# Reshaping a nanobody against austinoid biosynthesis cluster protein S

The starting design is a 112-residue nanobody that sits against helices and neighbouring loops of its target, austinoid biosynthesis cluster protein S from Aspergillus.

Target sequence: MSIRERLLATVSRYIAAYNEFDPSAMKTVRTVSCLTHGIAPTCKFTQSVEEHTKHMMLSRGVFRSVNASIVDDGTTVVDEGSRKVVVKVKLRCETIVGPYENEAMFIMAMDEEGTLVDGIFQFLDTACFRQFQGRLEEAHVSRD

Starting nanobody: EVQLVESGGGLVQAGGSLRLSCVASGITVRTSLMAWYRQPPGNERDWVATILSKNTEYADSVKGRFTVSRDNAKNTLYLQMNSLEPEDTATYYCWDYKNDIWGQGTLVTVSS

Computed backbone of the complex, before any changes:
Amino acid sequence: MSIRERLLATVSRYIAAYNEFDPSAMKTVRTVSCLTHGIAPTCKFTQSVEEHTKHMMLSRGVFRSVNASIVDDGTTVVDEGSRKVVVKVKLRCETIVGPYENEAMFIMAMDEEGTLVDGIFQFLDTACFRQFQGRLEEAHVSRD
Amino acid sequence: EVQLVESGGGLVQAGGSLRLSCVASGITVRTSLMAWYRQPPGNERDWVATILSKNTEYADSVKGRFTVSRDNAKNTLYLQMNSLEPEDTATYYCWDYKNDIWGQGTLVTVSS
Repeated sequence: MSIRERLLATVSRYIAAYNEFDPSAMKTVRTVSCLTHGIAPTCKFTQSVEEHTKHMMLSRGVFRSVNASIVDDGTTVVDEGSRKVVVKVKLRCETIVGPYENEAMFIMAMDEEGTLVDGIFQFLDTACFRQFQGRLEEAHVSRD
Repeated sequence: EVQLVESGGGLVQAGGSLRLSCVASGITVRTSLMAWYRQPPGNERDWVATILSKNTEYADSVKGRFTVSRDNAKNTLYLQMNSLEPEDTATYYCWDYKNDIWGQGTLVTVSS
């Protein structure tokens, strides 16, 4: 298996684990030192594996299901030398307030063997995310 | 300030029932997105049930056995737990989404 094929297989395993929406599955596809970064200027964060696990656990109270898929539109970049892959991911979620969809660019760095994700940088549509947050807050602060 | 206080936990035999209460102040339970979570001994906190307005959702492991409800006059959230199993043994917490606030929890022990 070429290095390119190995890196893409690792991305596919990460997306499959993401779709299980289960913290245990997500731990199996990442190194223990992996950091997850939100890099959109209005939605920045950095999470360890443990912090990301807590985030997923809390999200189960709002999200019924999560479906992530790689968008095949020619924007995928594989850099074998740095073991990085850039993919566009479409997110489709069912939530307690109805459907939520978003898209994000994921920049994914792999470990030395190219078999585990060692770092993730996410840039999502923050306008779409803020609109979703508003739907949760509108239901929450309803006058009666 | 928001405060949540759980109560009603205790020791119960398998197959039994228990009702947990979560008394809230600083929020209005009727319109709040609230949830029950539980933390089994030595394990991570796990989602049990959510209520928002007239919508309710349950984890698969508790569907048909647990019911979330509220008493708006008492500003209190309830979790009715029926057909309890030893695997339901945990500290149960109520949670308010907007403020990200937890109660101190109430221990439920289900003996076989």

Residues are numbered sequentially along each chain, without an antibody numbering scheme. All structures and changes in binding described here are predictions, not measurements.

The nanobody's framework residues Tyr37, Trp47 and Trp102 lie against the target helix carrying Met57, Leu58 and Gly61, while its Asp46 pairs with the target's Arg60. CDR2 covers the target's Ile96, and CDR1 and CDR3 meet the target's His140. Each round makes substitutions in the working design, the best nanobody so far, and is judged against it.

## The loops facing Ile96 and His140

Round 1 combines Thr31→Ser, Leu33→Val, Leu52→Val and Asp96→Glu. Thr31 and the backbone of Leu33 hydrogen-bond to the target's His140, Leu52 rests on the target's Ile96 and Ala139, and Asp96 has no stable partner. The prediction flags a possible affinity loss, and the set is dropped. The variant cannot be placed reliably. Shorter side chains may loosen the fit, but no single substitution can be blamed.

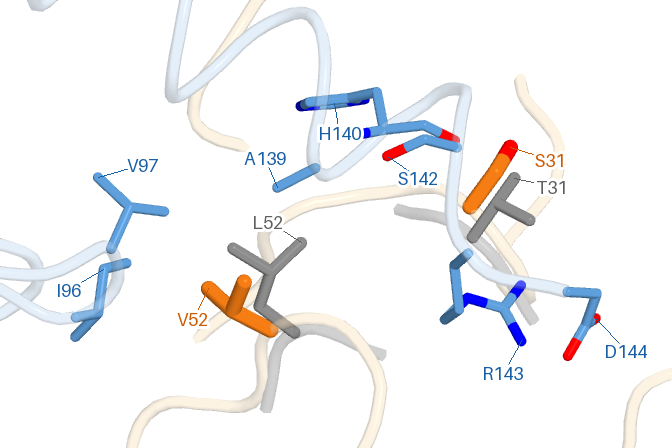
Leu52→Val and Thr31→Ser near the target's Ile96, Ala139 and His140, with old side chains gray, new ones orange and target residues blue. Throughout, dashed lines are the polar contacts of just the one model drawn; only those that persist from model to model count as bonds in the text.

Round 2 pairs Ser32→Pro with Leu52→Glu. Ser32 only grazes the target's His140, whereas Leu52 lies on its Ile96 and Ala139. The pair is expected to weaken the complex greatly and is discarded. No dependable pose emerges. A carboxylate is plausibly costly on that nonpolar patch, and proline may also distort CDR1.

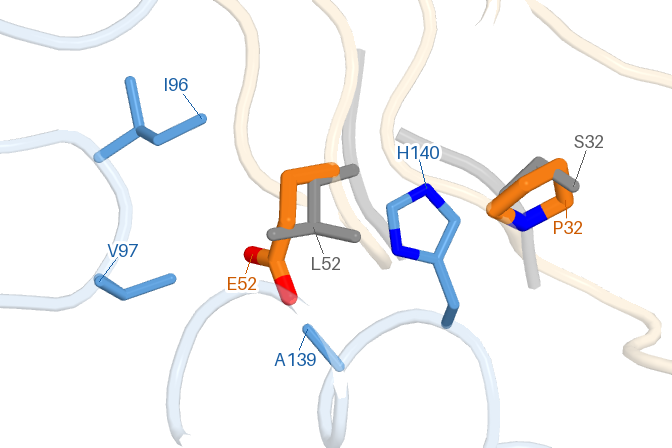
Leu52→Glu and Ser32→Pro beside the target's Ile96, Ala139 and His140.

Round 3 tries Thr31→Ser with Glu57→Pro. Thr31 bonds to the target's His140 backbone, and Glu57 lies against the target's Ile96 and Arg64, forming a salt bridge with the latter. Predicted binding suffers, so neither stays. The pose is uncertain, but proline has little reach and lacks a backbone NH, which could disturb the strand following the CDR2 turn.

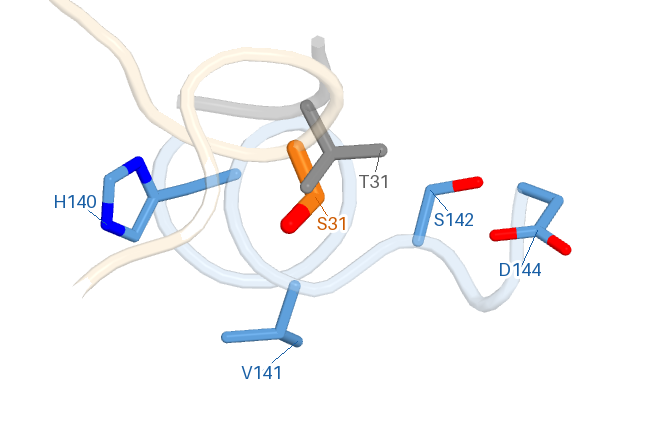
Thr31→Ser, overlaid on the earlier pose, near the target's His140 and Asp144.

Round 4 makes Leu52→Arg and Asp96→Glu, changing the leucine on the target's Ile96 and Ala139 and an aspartate without a lasting contact. The flag here is for a possible large affinity loss, and the pair is set aside. The modelled placement is unreliable. With charges of both signs faring badly at position 52, the site probably prefers hydrocarbon, though neither was tested alone.

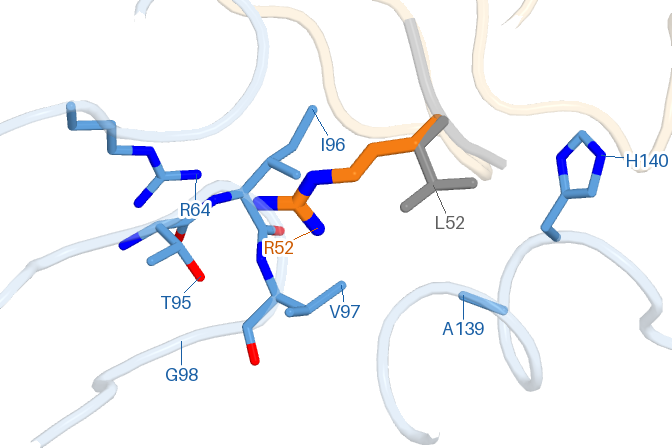
Leu52→Arg, overlaid on the earlier pose, near the target's Ile96, Val97 and Ala139.

Round 5 brings Thr50→Asn and Lys98→Tyr. Thr50 hydrogen-bonds to the target's Gly61 backbone and nestles against that glycine and Ile96; Lys98 leans on the target's His140. These substitutions are expected to weaken the complex sharply and are not kept. No trustworthy structure results. Asparagine may fit poorly where threonine did, or the tyrosine ring may crowd the histidine.

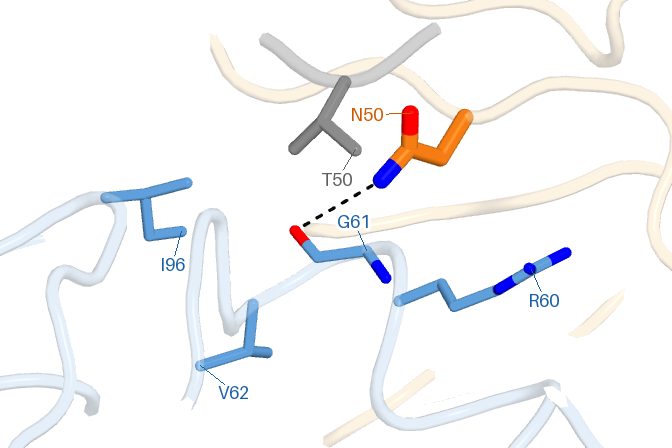
Thr50→Asn beside the target's Gly61, Val62 and Ile96.

## The edges of the interface

Round 6 joins Thr31→Asn to Tyr97→Lys. Thr31 has its bond to the target's His140 backbone, and Tyr97 covers the target's Val62 and Leu136. Binding improves in the prediction, and both enter the working design. Asn31 now rests against the target's His140, while Lys97 finds no steady partner. The nanobody also loses Leu33's hydrogen bond, Arg30's packing against the target's Asp144 and Arg45's against its Met57. The contacts do not explain the gain.

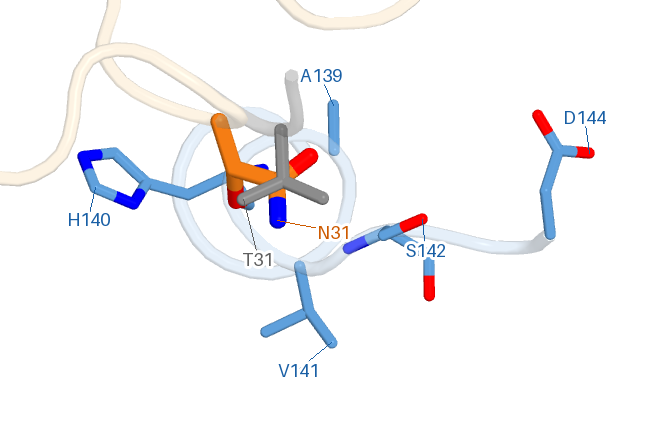
Thr31→Asn near the target's His140, Ser142 and Asp144.

Round 7 tests Leu52→Val and Lys54→Tyr. Leu52 sits on the target's Ile96 and Ala139, and the nanobody's Lys54 forms a salt bridge with the target's Asp144. The model flags a possible steep drop in affinity, and both are rejected. It offers no reliable pose. Valine has less reach than leucine and tyrosine cannot supply the positive charge, so either could contribute.

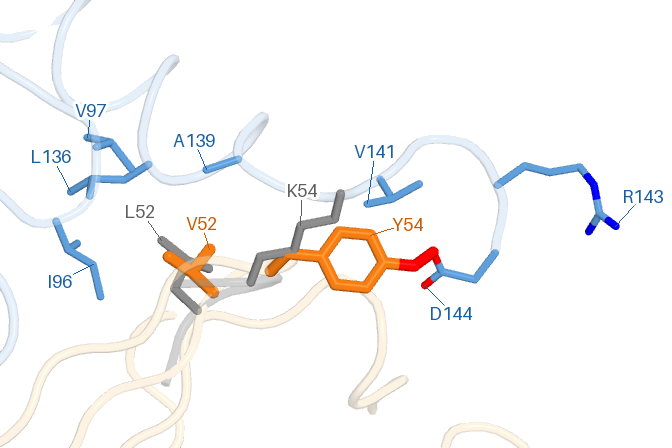
Leu52→Val and Lys54→Tyr near the target's Ile96, Ala139 and Asp144.

Round 8 makes Asn55→Ser alone. Asn55 lies against the target's Ile96 and hydrogen-bonds to its backbone. Serine is expected to weaken the complex, so asparagine stays. Ser55 still touches that isoleucine but loses the bond, probably because it is too short. Gains elsewhere do not compensate: Thr50 bonds to the target's Gly61, Leu52 reaches its His140, and Lys97 meets its Val62.

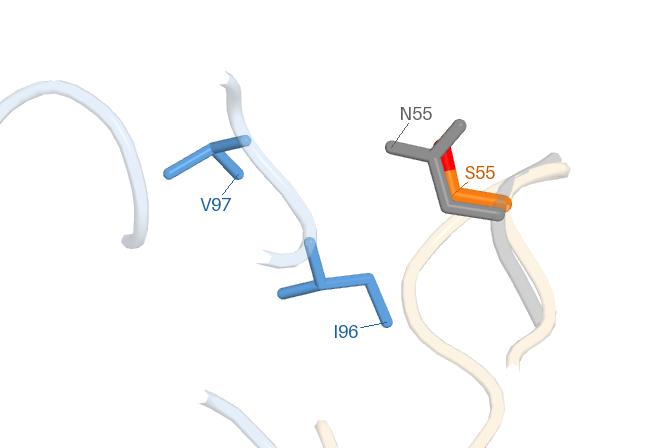
Asn55→Ser beside the target's Ile96 and Val97.

Round 9 also has one substitution, Arg30→Leu, where the arginine now only brushes the target's Ser142. Computed binding improves, and Leu30 is carried forward. The leucine itself merely skims the target's His140, but Leu52 gains packing against that histidine. The benefit may therefore be indirect, arising from how the loops settle.

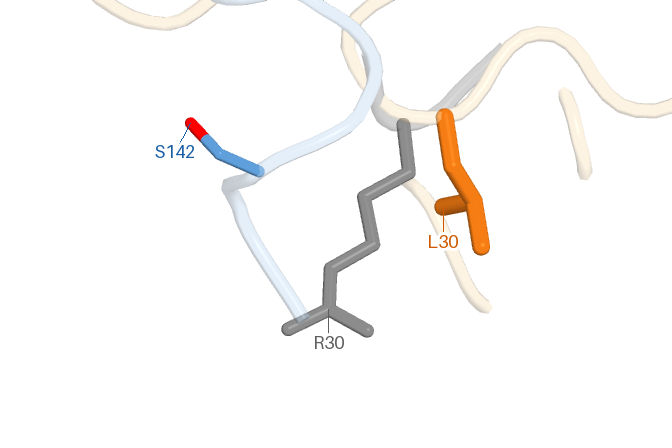
Arg30→Leu near the target's Ser142.

## CDR2 between Gly61 and Ala139, and neighbouring CDR1

Round 10 couples Thr50→Ser with Ser53→Tyr. Thr50 rests on the target's Gly61, and Ser53 lightly touches its Ala139. The pair is flagged for a possible major affinity loss and dropped. Its pose is unresolved. Serine gives up threonine's methyl group, and a tyrosine ring may be too large for the CDR2 turn.

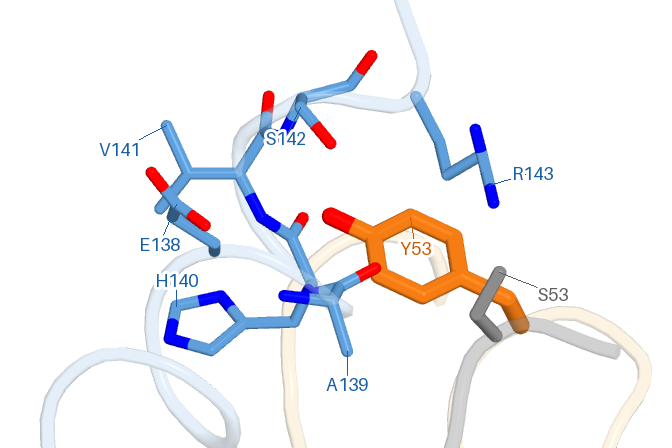
Ser53→Tyr, overlaid on the earlier pose, near the target's Glu138, Ala139 and His140.

Round 11 applies Ser53→Arg and Asn55→Asp. Ser53 grazes the target's Ala139, while Asn55 packs against and bonds to its Ile96. The complex is expected to be much weaker, and neither is retained. Yet Arg53 lies on the target's Ala139 and bonds to the backbone of Glu138, Ala139 and Val141, and Thr50 gains a bond to the target's Gly61 and packing on its Ile96. Asp55 keeps its packing but loses the hydrogen bond, and Leu52 leaves the target's His140. Aspartate's lack of a side-chain donor may matter, and extra contacts evidently do not guarantee a better design.

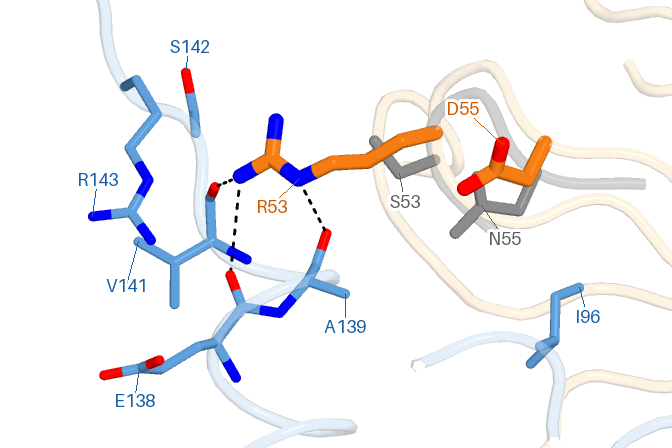
Ser53→Arg and Asn55→Asp near the target's Ile96, Glu138, Ala139 and Val141.

Round 12 introduces Thr50→Val and Glu57→Thr. Thr50 lies on the target's Gly61, and Glu57 spans the target's Ile96 and its salt-bridge partner Arg64. Modelled binding suffers, leaving the working design as it is. Val50 keeps the glycine contact but has no hydroxyl. Thr57 bonds to the target's Gly61 backbone and touches Arg64, but loses the salt bridge and Ile96, suggesting that it lacks reach.

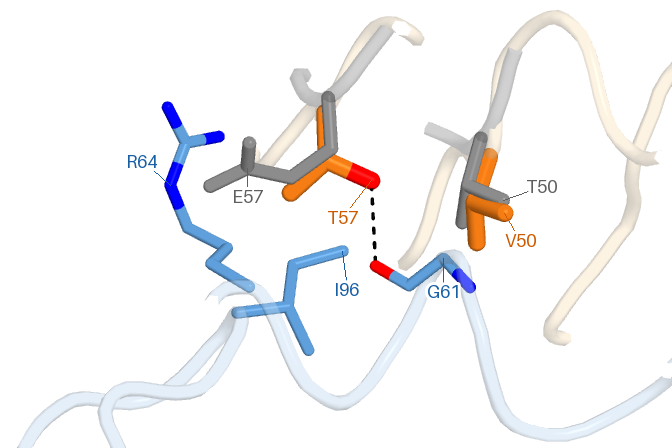
Glu57→Thr and Thr50→Val beside the target's Gly61, Arg64 and Ile96.

Round 13 makes only Thr50→Arg, replacing the residue seated on the target's Gly61. The prediction flags a possible severe affinity loss, so threonine remains. The variant has no dependable placement. Glycine lets a partner approach the helix closely, probably leaving no room for a long, charged side chain.

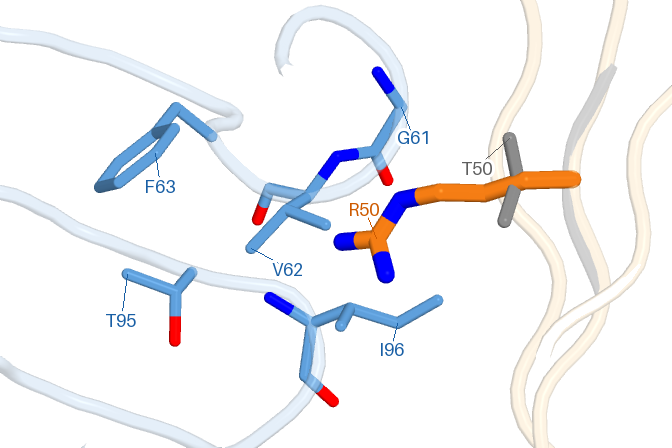
Thr50→Arg, overlaid on the earlier pose, near the target's Gly61, Val62 and Ile96.

Round 14 combines Leu30→His and Ser53→Leu, at residues that just brush the target's His140 and Ala139, respectively. The pair is expected to weaken the complex considerably and is discarded. No reliable pose is found. Tyrosine, arginine and leucine at position 53 have all accompanied large losses, hinting that bulk is unwelcome, although each came with another substitution.

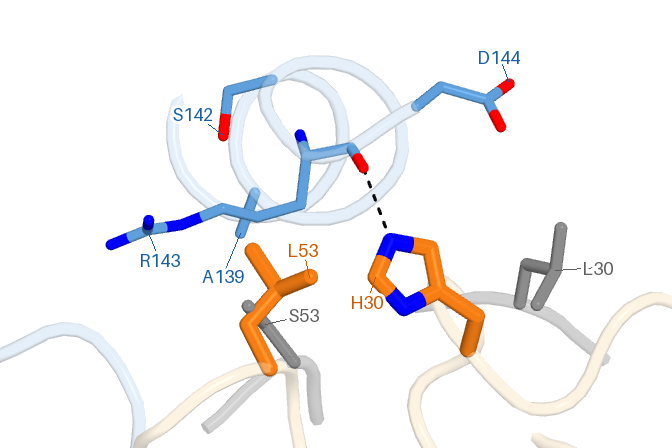
Ser53→Leu and Leu30→His near the target's Ala139, Ser142 and Asp144.

Round 15 pairs Ser53→Gly with Glu57→Met. Ser53 skims the target's Ala139, and Glu57 holds its Arg64 and Ile96. Predicted binding improves, and both join the working design. The pose shifts: Gly53 still grazes the alanine, while the new methionine spreads over the target's Val62, Arg64 and Ile96. Thr50 regains its bond to the target's Gly61 and packing on Ile96, and Arg45 returns to the target's Met57. Asn31's packing and Asn55's hydrogen bond are lost, so that bond is not indispensable. Broader nonpolar contact may outweigh the lost salt bridge, or glycine may ease the turn.

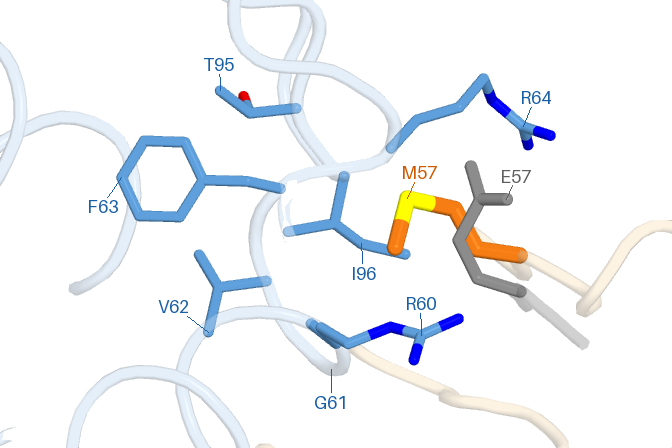
Glu57→Met among the target's Val62, Arg64 and Ile96.

Round 16 makes Leu30→Arg, Asn31→Thr, Met34→Leu and Thr56→Met. Leu30 and Asn31 lightly touch the target's His140, Thr56 brushes its Arg64, and Met34 has no stable target contact. The model flags a possible affinity gain, and all are kept, restoring the starting residues at 30 and 31. Thr31 packs against the target's His140 as Leu52 leaves it. Arg30 skims the target's His140 and Asp144, Met56 grazes its Ile96, and Leu34 has no steady partner. These modest changes do not reveal which substitution helps.

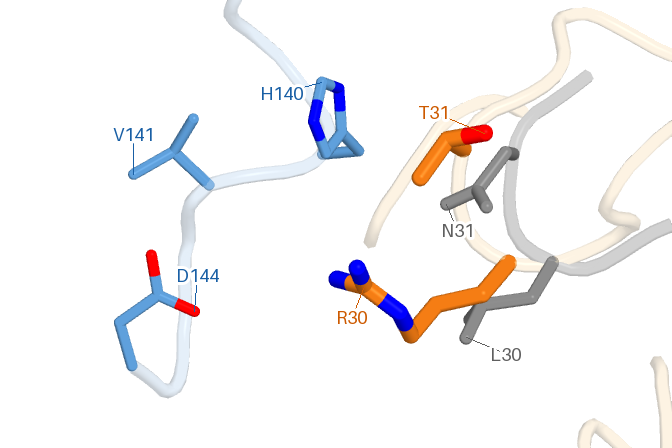
Asn31→Thr and Leu30→Arg near the target's His140, Val141 and Asp144.

## The assembled interface

The round 16 design is the best overall, with a confidently modelled interface and far better predicted binding than the start. It carries Met34→Leu, Ser53→Gly, Thr56→Met, Glu57→Met and Tyr97→Lys.

Final nanobody: EVQLVESGGGLVQAGGSLRLSCVASGITVRTSLLAWYRQPPGNERDWVATILGKNMMYADSVKGRFTVSRDNAKNTLYLQMNSLEPEDTATYYCWDKKNDIWGQGTLVTVSS

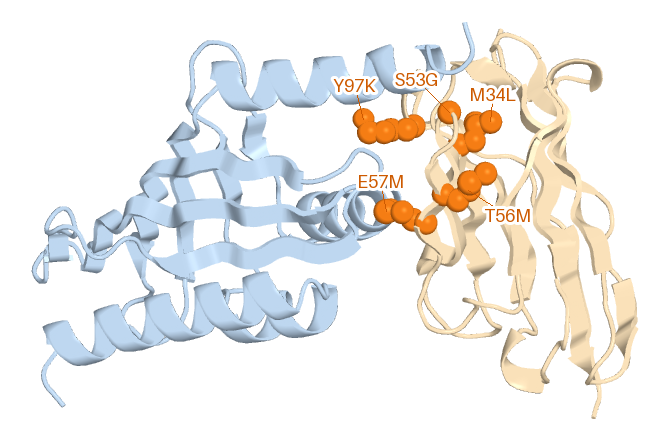
The final complex, with the target pale blue, the nanobody pale orange and side chains that differ from the start as orange spheres.

## What this target wants from a binder

The predictions favor nonpolar cover around the target's Ile96. In the final nanobody, Leu52 spans the target's Ile96, Leu136 and Ala139, and methionine at 57 covers its Val62, Arg64 and Ile96. They also favor compact, hydroxyl-bearing Thr50 against the target's Gly61, asparagine at 55 and a very small residue at 53.

The framework supplies aromatic Tyr37, Trp47, Trp95 and Trp102, the tryptophan at 95 opening CDR3, against the target's Met57-to-Gly61 stretch, with Asp46 and Asp100 pairing with the target's Arg60 and Lys54. None of these was varied. At the edges, the nanobody's Thr31 meets the target's His140, its Lys54 meets Arg143, and its Lys97 meets Val62, while position 30 accepts either leucine or arginine.

The predictions argue against replacing Thr50, shortening or charging position 52, adding bulk at 53, serine or aspartate at 55, and proline at 32 or 57. Only arginine at 50 and serine at 55 were shown to be unfavorable alone; the other cautions rest on combined substitutions.